The target was a DUF1573 domain-containing protein from an unclassified Fluviicola.

Target sequence: MRENAARIKEEETREREASKNVTTLKFDKEVHDFGEIATGSENKCVFRVTNTGKFPLTIVDVGASCGCTTPKKPEKPIPPGKSDVIEVGFKPNGPGPSEKTVTIQANTEPRVSTVKVKAMVK

Starting nanobody, numbered sequentially along the chain: QVQLQESGGGLVQPGGSLRLSCAASGRTSSVRLDGWFRQAPGKGREFVASIGVRTGIIDYTDSVKGRFTISRDNAKNTMYLQMNNLKPEDTATYYCARLGRISPDDPGRFEVHWGQGTQVTVSS

Predicted structure:
Amino acid sequence: MRENAARIKEEETREREASKNVTTLKFDKEVHDFGEIATGSENKCVFRVTNTGKFPLTIVDVGASCGCTTPKKPEKPIPPGKSDVIEVGFKPNGPGPSEKTVTIQANTEPRVSTVKVKAMVK
Amino acid sequence: QVQLQESGGGLVQPGGSLRLSCAASGRTSSVRLDGWFRQAPGKGREFVASIGVRTGIIDYTDSVKGRFTISRDNAKNTMYLQMNNLKPEDTATYYCARLGRISPDDPGRFEVHWGQGTQVTVSS
Repeated sequence: MRENAARIKEEETREREASKNVTTLKFDKEVHDFGEIATGSENKCVFRVTNTGKFPLTIVDVGASCGCTTPKKPEKPIPPGKSDVIEVGFKPNGPGPSEKTVTIQANTEPRVSTVKVKAMVK
Repeated sequence: QVQLQESGGGLVQPGGSLRLSCAASGRTSSVRLDGWFRQAPGKGREFVASIGVRTGIIDYTDSVKGRFTISRDNAKNTMYLQMNNLKPEDTATYYCARLGRISPDDPGRFEVHWGQGTQVTVSS
């Protein structure tokens, strides 16, 4: 309870600060297609994010809807004109077509961007 | 477990209005944003609007600014999307979402929890 309250307050502060110094971003791609992969295989890709605006770009959080998709954000702000990567791991649970949305929250407008990973899982 | 249920979709003529609702239930450890996304056939799921659960900070994608209004009723744990002046391009399945550290069982993981979707069709 007490640990969650401190985390929540820190997140609120970060959210308010992100709304003040707004920048823009661009991804090198919006979809990564793993092609045909096996159930249970461990797969990784990167999305290169470039700060196209005038303020440092902070990736506040990245998220997915299941543990099978594990995005990892850069921890440091990205200076204007510079790039970094968002790593995405994908371990499919079962066969068939699969498509997972990854959300990226940053000090941009809109604050939320999306990228996608997809595969045909066998 | 967090559950999200959308309602309010339907068929409407261009220029019409719909109000989507998203009722949330279940316990969460920390929710940062409530939001609306949409997905047209053959396309990815795109961001529409969000509201900071604790901050109240609102954000819209450009194509809906001035036409859509997101709001939240904290007492009912319900989020709304008022959609006015609807266009055929707004046709999609609309999903509500919660973003944050949702599951208390895995408190280190930032996640997105999706609703099941409600269809909005704008057609003459």

No experiment stands behind the structures or binding outcomes described here; all are computed predictions.

## Round 1: position 54

Substituting R to I at position 54, in CDR2, was predicted to weaken binding. The arginine had rested against I8 and E12 of the target's helix and formed a salt bridge with E12. Isoleucine touched both residues but could not pair with the charge. A purely hydrocarbon side chain was probably a poor match for a site bordered by glutamate, and R54 stayed.

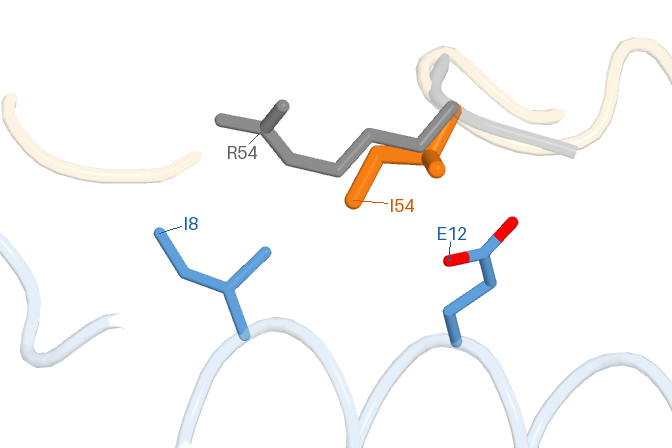
R to I at position 54 beside target I8 and E12, with the old side chain gray, the new one orange and target residues blue, as in all close-ups. The close-ups each come from a single predicted structure, whose polar contacts are dashed; the text goes by what most predictions agree on, which may be fewer bonds.

## Round 2: position 55

Carrying T to D at position 55, the binder was expected to attach far less firmly. This CDR2 threonine had fitted against target E12, E15 and R16, hydrogen bonding to E15. Aspartate gave up all of these for a salt bridge with target R111. Its negative charge was probably unwelcome beside the glutamates, and the threonine was kept.

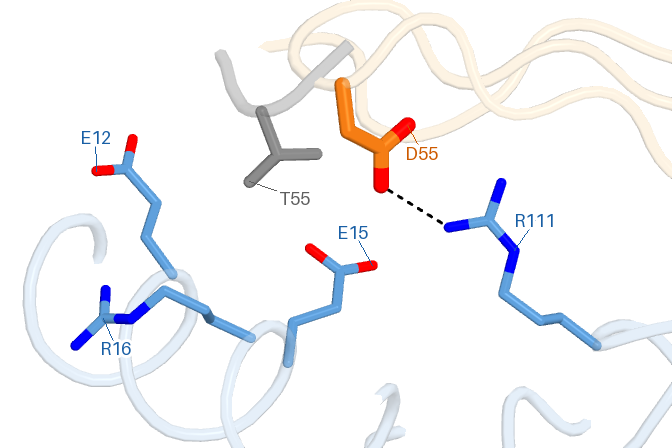
T to D at position 55, with target E12, E15, R16 and R111.

## Round 3: position 32

The variant with R to H at position 32, in CDR1, was predicted to bind about as tightly as the best design so far. Arginine had formed salt bridges with target E11 and D61 and a hydrogen bond with Q105, whereas histidine made no lasting contact. Relief from the nearby positive charge of target R14 may have offset the loss, but the contacts did not fully explain the tie. The starting design remained the best so far.

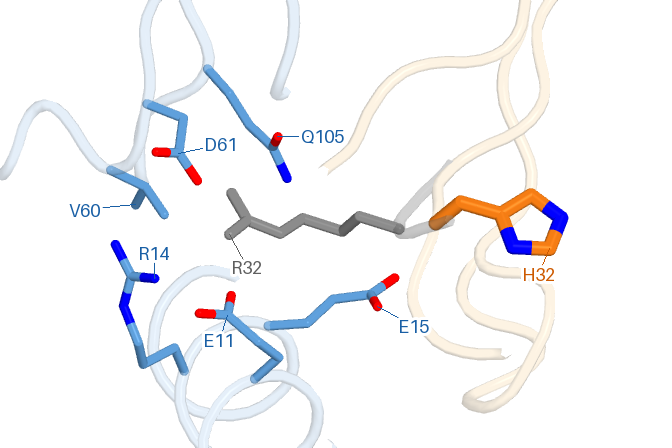
R to H at position 32, with target E11, R14, E15, V60, D61 and Q105.

## Round 4: position 54

Substituting R to T at position 54 strongly disfavored binding in the model. Threonine hydrogen bonded to target E12 but lost arginine's salt bridge and its close fit against I8 and E12. Binder R32 also lost its salt bridge with target E11. Polarity alone seemed insufficient without the bulk to cover this part of the helix, and the substitution was dropped.

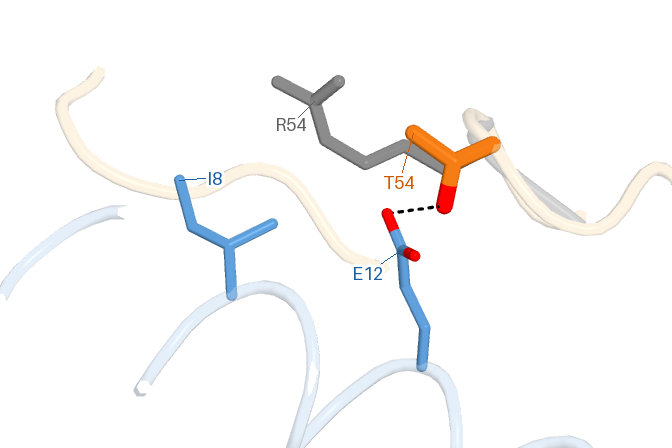
R to T at position 54, with target I8 and E12.

## Round 5: position 33

Modeling L to H at position 33, in CDR1, suggested greatly impaired binding. Leucine had lain against Q105 on a target strand. The histidine variant could not be placed reliably on the target, so its contacts offered no explanation. A rigid, polar ring may have fitted badly in space suited to an aliphatic side chain. Leucine was retained.

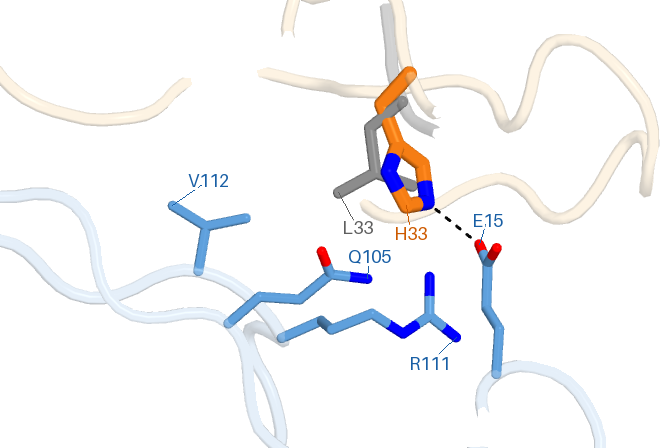
L to H at position 33, with target E15, Q105, R111 and V112.

## Round 6: position 112

Predicted affinity went up with V to T at position 112, in the binder's CDR3. Valine had touched target G63 and T103 while its backbone hydrogen bonded to that of A64. Threonine lost the G63 contact, kept the others and added a hydrogen bond to T103. Binder W114 also came to rest against target T103.

Threonine has nearly the shape of valine, with a hydroxyl replacing a methyl group, so it probably gained a polar partner at little cost in fit. This became the best design so far.

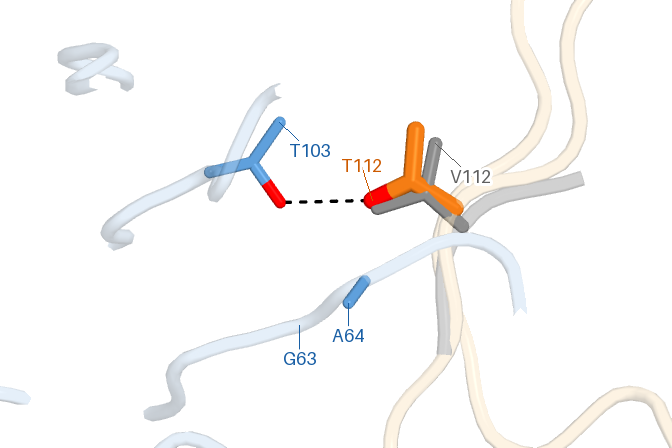
V to T at position 112 of the binder, with target G63, A64 and T103.

## Round 7: position 59

Substituting D to L at position 59, in CDR2, was predicted to weaken binding greatly. Aspartate had sat against P110 and R111 in a target loop and hydrogen bonded to the R111 backbone, despite lying near the similarly charged E109. The leucine variant yielded no dependable binding arrangement. Its side chain cannot accept a hydrogen bond, which may have left that loop poorly anchored, and D59 was kept.

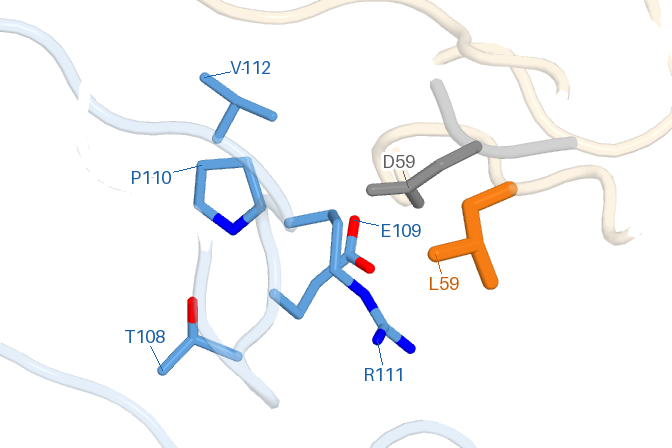
D to L at position 59, with target T108, E109, P110, R111 and V112.

## Round 8: position 111

Carrying E to Q at position 111, the binder was expected to attach with about equal firmness. Both side chains at this CDR3 position only grazed target A64. With so little contact, removing the charge apparently mattered little. The round 6 design remained the best so far.

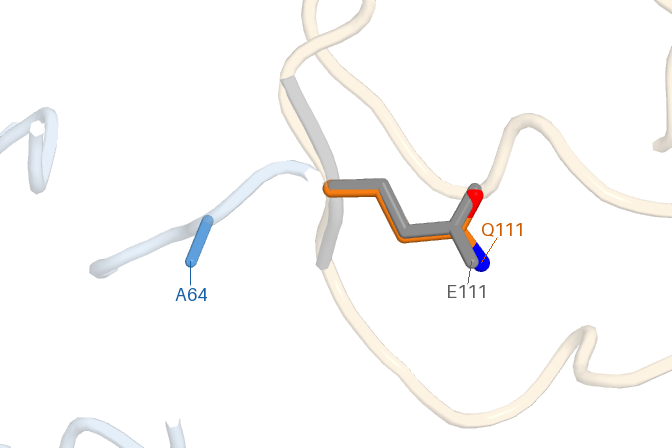
E to Q at position 111 of the binder, with target A64.

## Round 9: position 54

The variant with R to H at position 54 was predicted to bind more tightly than the best design so far. Histidine gave up the salt bridge with target E12, but still lay against I8 and E12 and hydrogen bonded to E3. Nearby, binder R32 gained contact with target R14 and E15, and binder L33 with E15.

The compact ring offered both surface and polarity, which isoleucine and threonine had each supplied only in part, and it may have let CDR1 settle closer to the helix than arginine did. H54 was carried forward with T112.

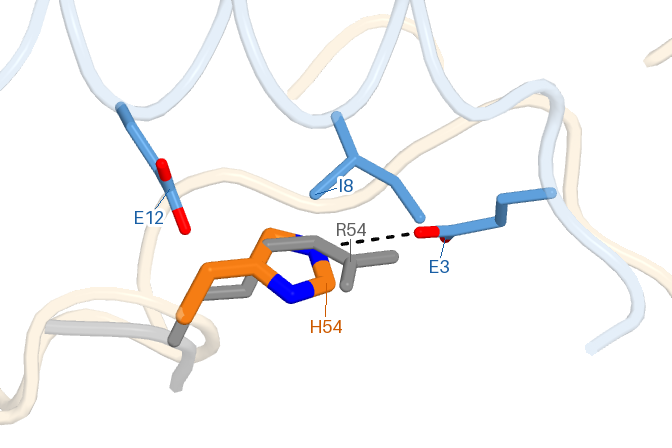
R to H at position 54, with target E3, I8 and E12.

## Round 10: position 52

Substituting G to I at position 52, in CDR2, strongly disfavored binding in the model. The glycine backbone had hydrogen bonded to target E15. Isoleucine instead touched target R111, and the binder shifted, with its R32 losing close contact with target E11 and R14. There was probably too little room for a branched side chain, and glycine stayed.

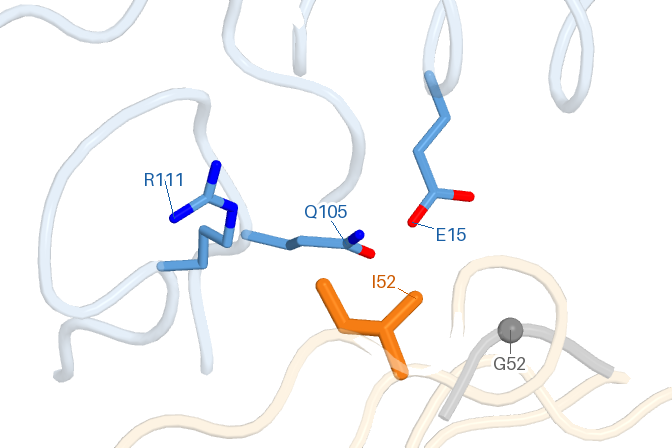
G to I at position 52, with target E15, Q105 and R111.

## Round 11: position 30

Modeling S to G at position 30, in CDR1, suggested enhanced binding. Serine had touched target R7 and E11 and hydrogen bonded to E11, whereas glycine only brushed them. Meanwhile R101, in the binder's CDR3, exchanged its salt bridge with target D61 for close contact and a salt bridge with E10.

The local losses did not explain the gain, but extra room or flexibility may have allowed a better fit along the helix. G30 joined H54 and T112 in the best design so far.

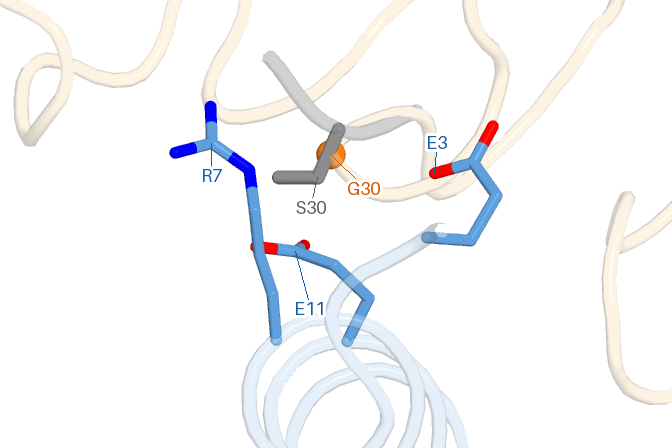
S to G at position 30, with target E3, R7 and E11.

## Round 12: position 32

Predicted affinity fell sharply with R to S at position 32. Arginine now lay along target E11, R14 and E15 while retaining its salt bridges with E11 and D61 and its hydrogen bond with Q105. Serine scarcely reached E11 and E15.

Histidine had lost contacts here without penalty in round 3, so the salt bridges alone could not account for the drop. Serine may have been too small, or arginine may have mattered more once it fitted the helix more closely. R32 was kept.

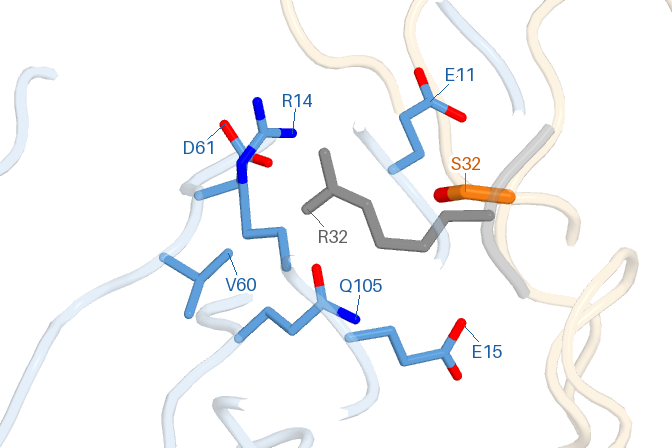
R to S at position 32, with target E11, R14, E15, V60, D61 and Q105.

## Round 13: position 100

Substituting G to V at position 100, in CDR3, was predicted to weaken binding greatly. Glycine had made only glancing contact with target E11, and the valine variant had no reliable placement on the target. Valine may have crowded the interface or restricted a backbone shape that glycine allowed, although the contacts could not settle this. Glycine was retained.

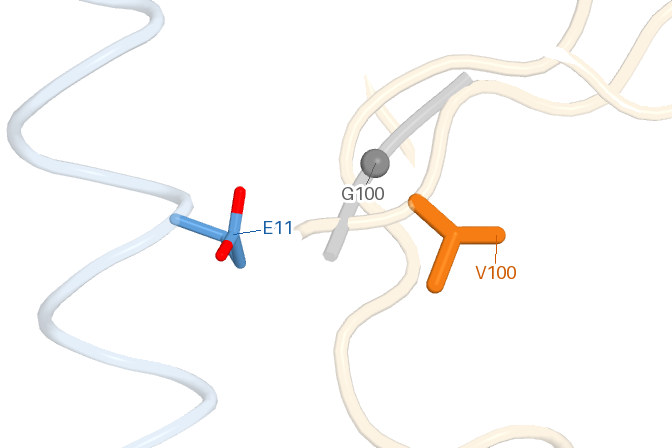
G to V at position 100 near target E11, with the variant laid onto the earlier design's pose.

## Round 14: position 29

Carrying S to A at position 29, the binder was expected to attach much less firmly. This CDR1 serine had rested against target I8, while alanine held no consistent contact. Binder R32 also lost its close fit against target R14 and E15, and binder L33 moved from E15 to Q105. Removing just a hydroxyl thus seemed to disturb how the loop sat on the helix. S29 stayed.

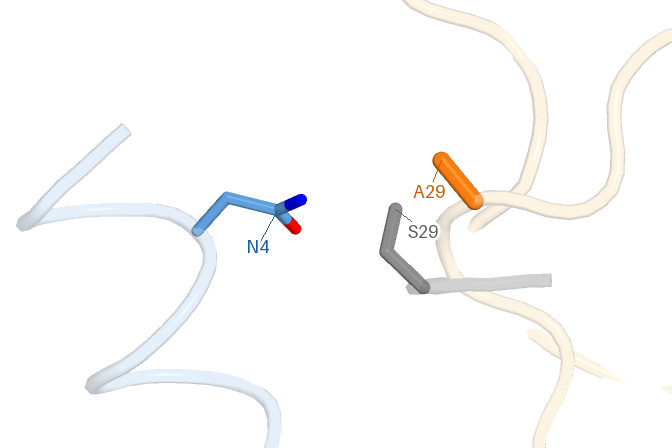
S to A at position 29 near target N4, with the old binder laid onto the new pose.

## Round 15: position 110

The variant with F to Q at position 110, in CDR3, was predicted to bind far less tightly than the best design so far. Phenylalanine had covered D61 and V62 on a target strand, but glutamine touched only D61. Binder R32 and L33 again lost contact with target E15. A flexible, polar side chain was probably a poor replacement for the nonpolar ring, and it was not adopted.

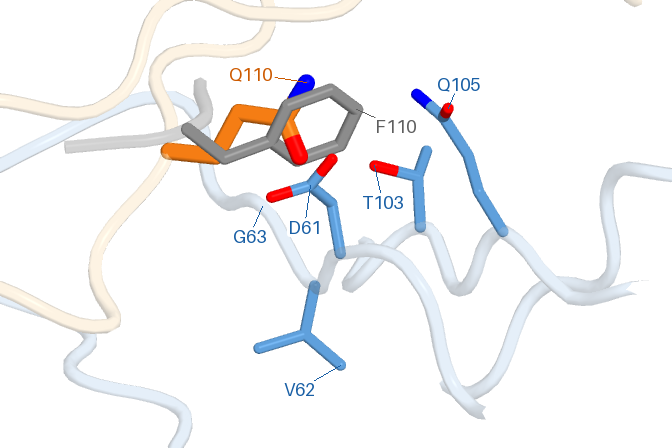
F to Q at position 110, with target D61, V62, G63, T103 and Q105.

## Round 16: position 110

Substituting F to Y at position 110 strongly disfavored binding in the model. Like glutamine, tyrosine kept contact with target D61 and lost V62, while binder R32 slipped from target R14 and E15. New hydrogen bonds from binder S50 and I57 to target R111 did not compensate. An aromatic ring was evidently not enough, perhaps because the hydroxyl added length and polarity where neither fitted. F110 was kept.

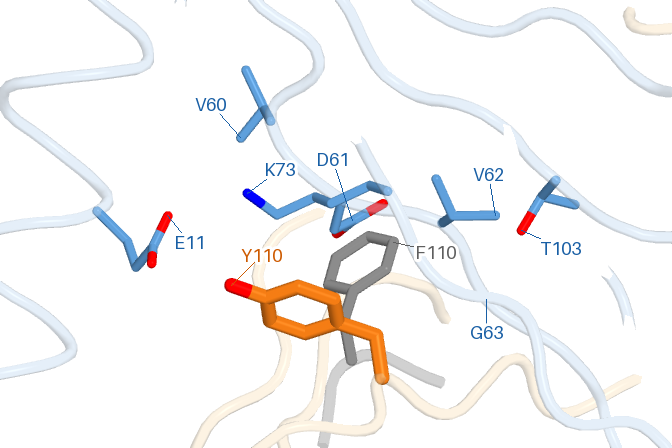
F to Y at position 110, with target E11, V60, D61, V62, G63, K73 and T103.

## Round 17: position 54

Modeling H to R at position 54, which restored the original residue, suggested impaired binding. Both side chains lay against target I8 and E12, and arginine did not recover its earlier salt bridge. Binder R32 lost the contacts with target R14 and E15 that it had gained in round 9. This supported the inference that histidine helped through the seating of CDR1, and H54 stayed.

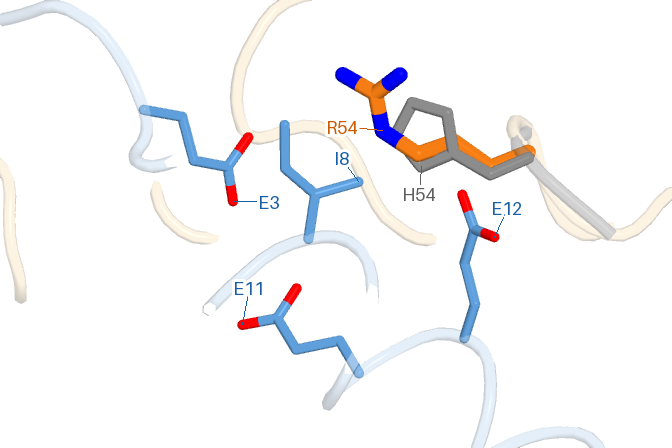
H to R at position 54, with target E3, I8, E11 and E12.

## The final design and what the target favors

The best design overall came from round 11 and combined S to G at position 30, R to H at position 54 and V to T at position 112. It was predicted to bind far better than the starting nanobody, with a confidently modeled interface.

Final sequence: QVQLQESGGGLVQPGGSLRLSCAASGRTSGVRLDGWFRQAPGKGREFVASIGVHTGIIDYTDSVKGRFTISRDNAKNTMYLQMNNLKPEDTATYYCARLGRISPDDPGRFETHWGQGTQVTVSS

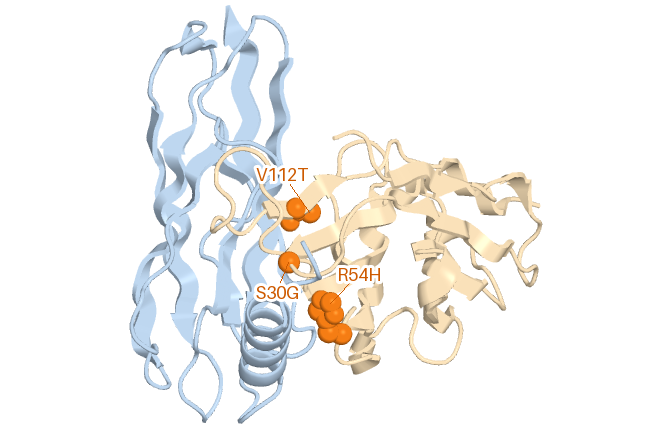
The whole final complex, with the target pale blue, the binder pale orange and the side chains that differ from the start as orange spheres.

Along the target's glutamate-rich helix, the predictions favored serine at binder position 29, arginine at 32, leucine at 33, a compact polar ring at 54 and a neutral hydrogen-bonding threonine at 55. Binder R101 added salt bridges to target E10 and E11, though it was never varied. Glycine was preferred at binder positions 30, 52 and 100, probably for room or flexibility.

On the target's strands, they favored phenylalanine at binder position 110 against D61 and V62, and threonine at 112 to hydrogen bond with T103. The binder's framework residues F37, F47 and W114 supplied further, untested aromatic contacts. At the target loop containing R111, aspartate at binder position 59 provided a hydrogen bond to the backbone.

The predictions argued against negative charge at binder position 55, branched side chains at 52 and 100, serine at 32, and added polarity at 33 or 110. Overall, they favored side chains that preserved the close fit of CDR1 against the helix, and a new salt bridge or hydrogen bond did not by itself make a better design.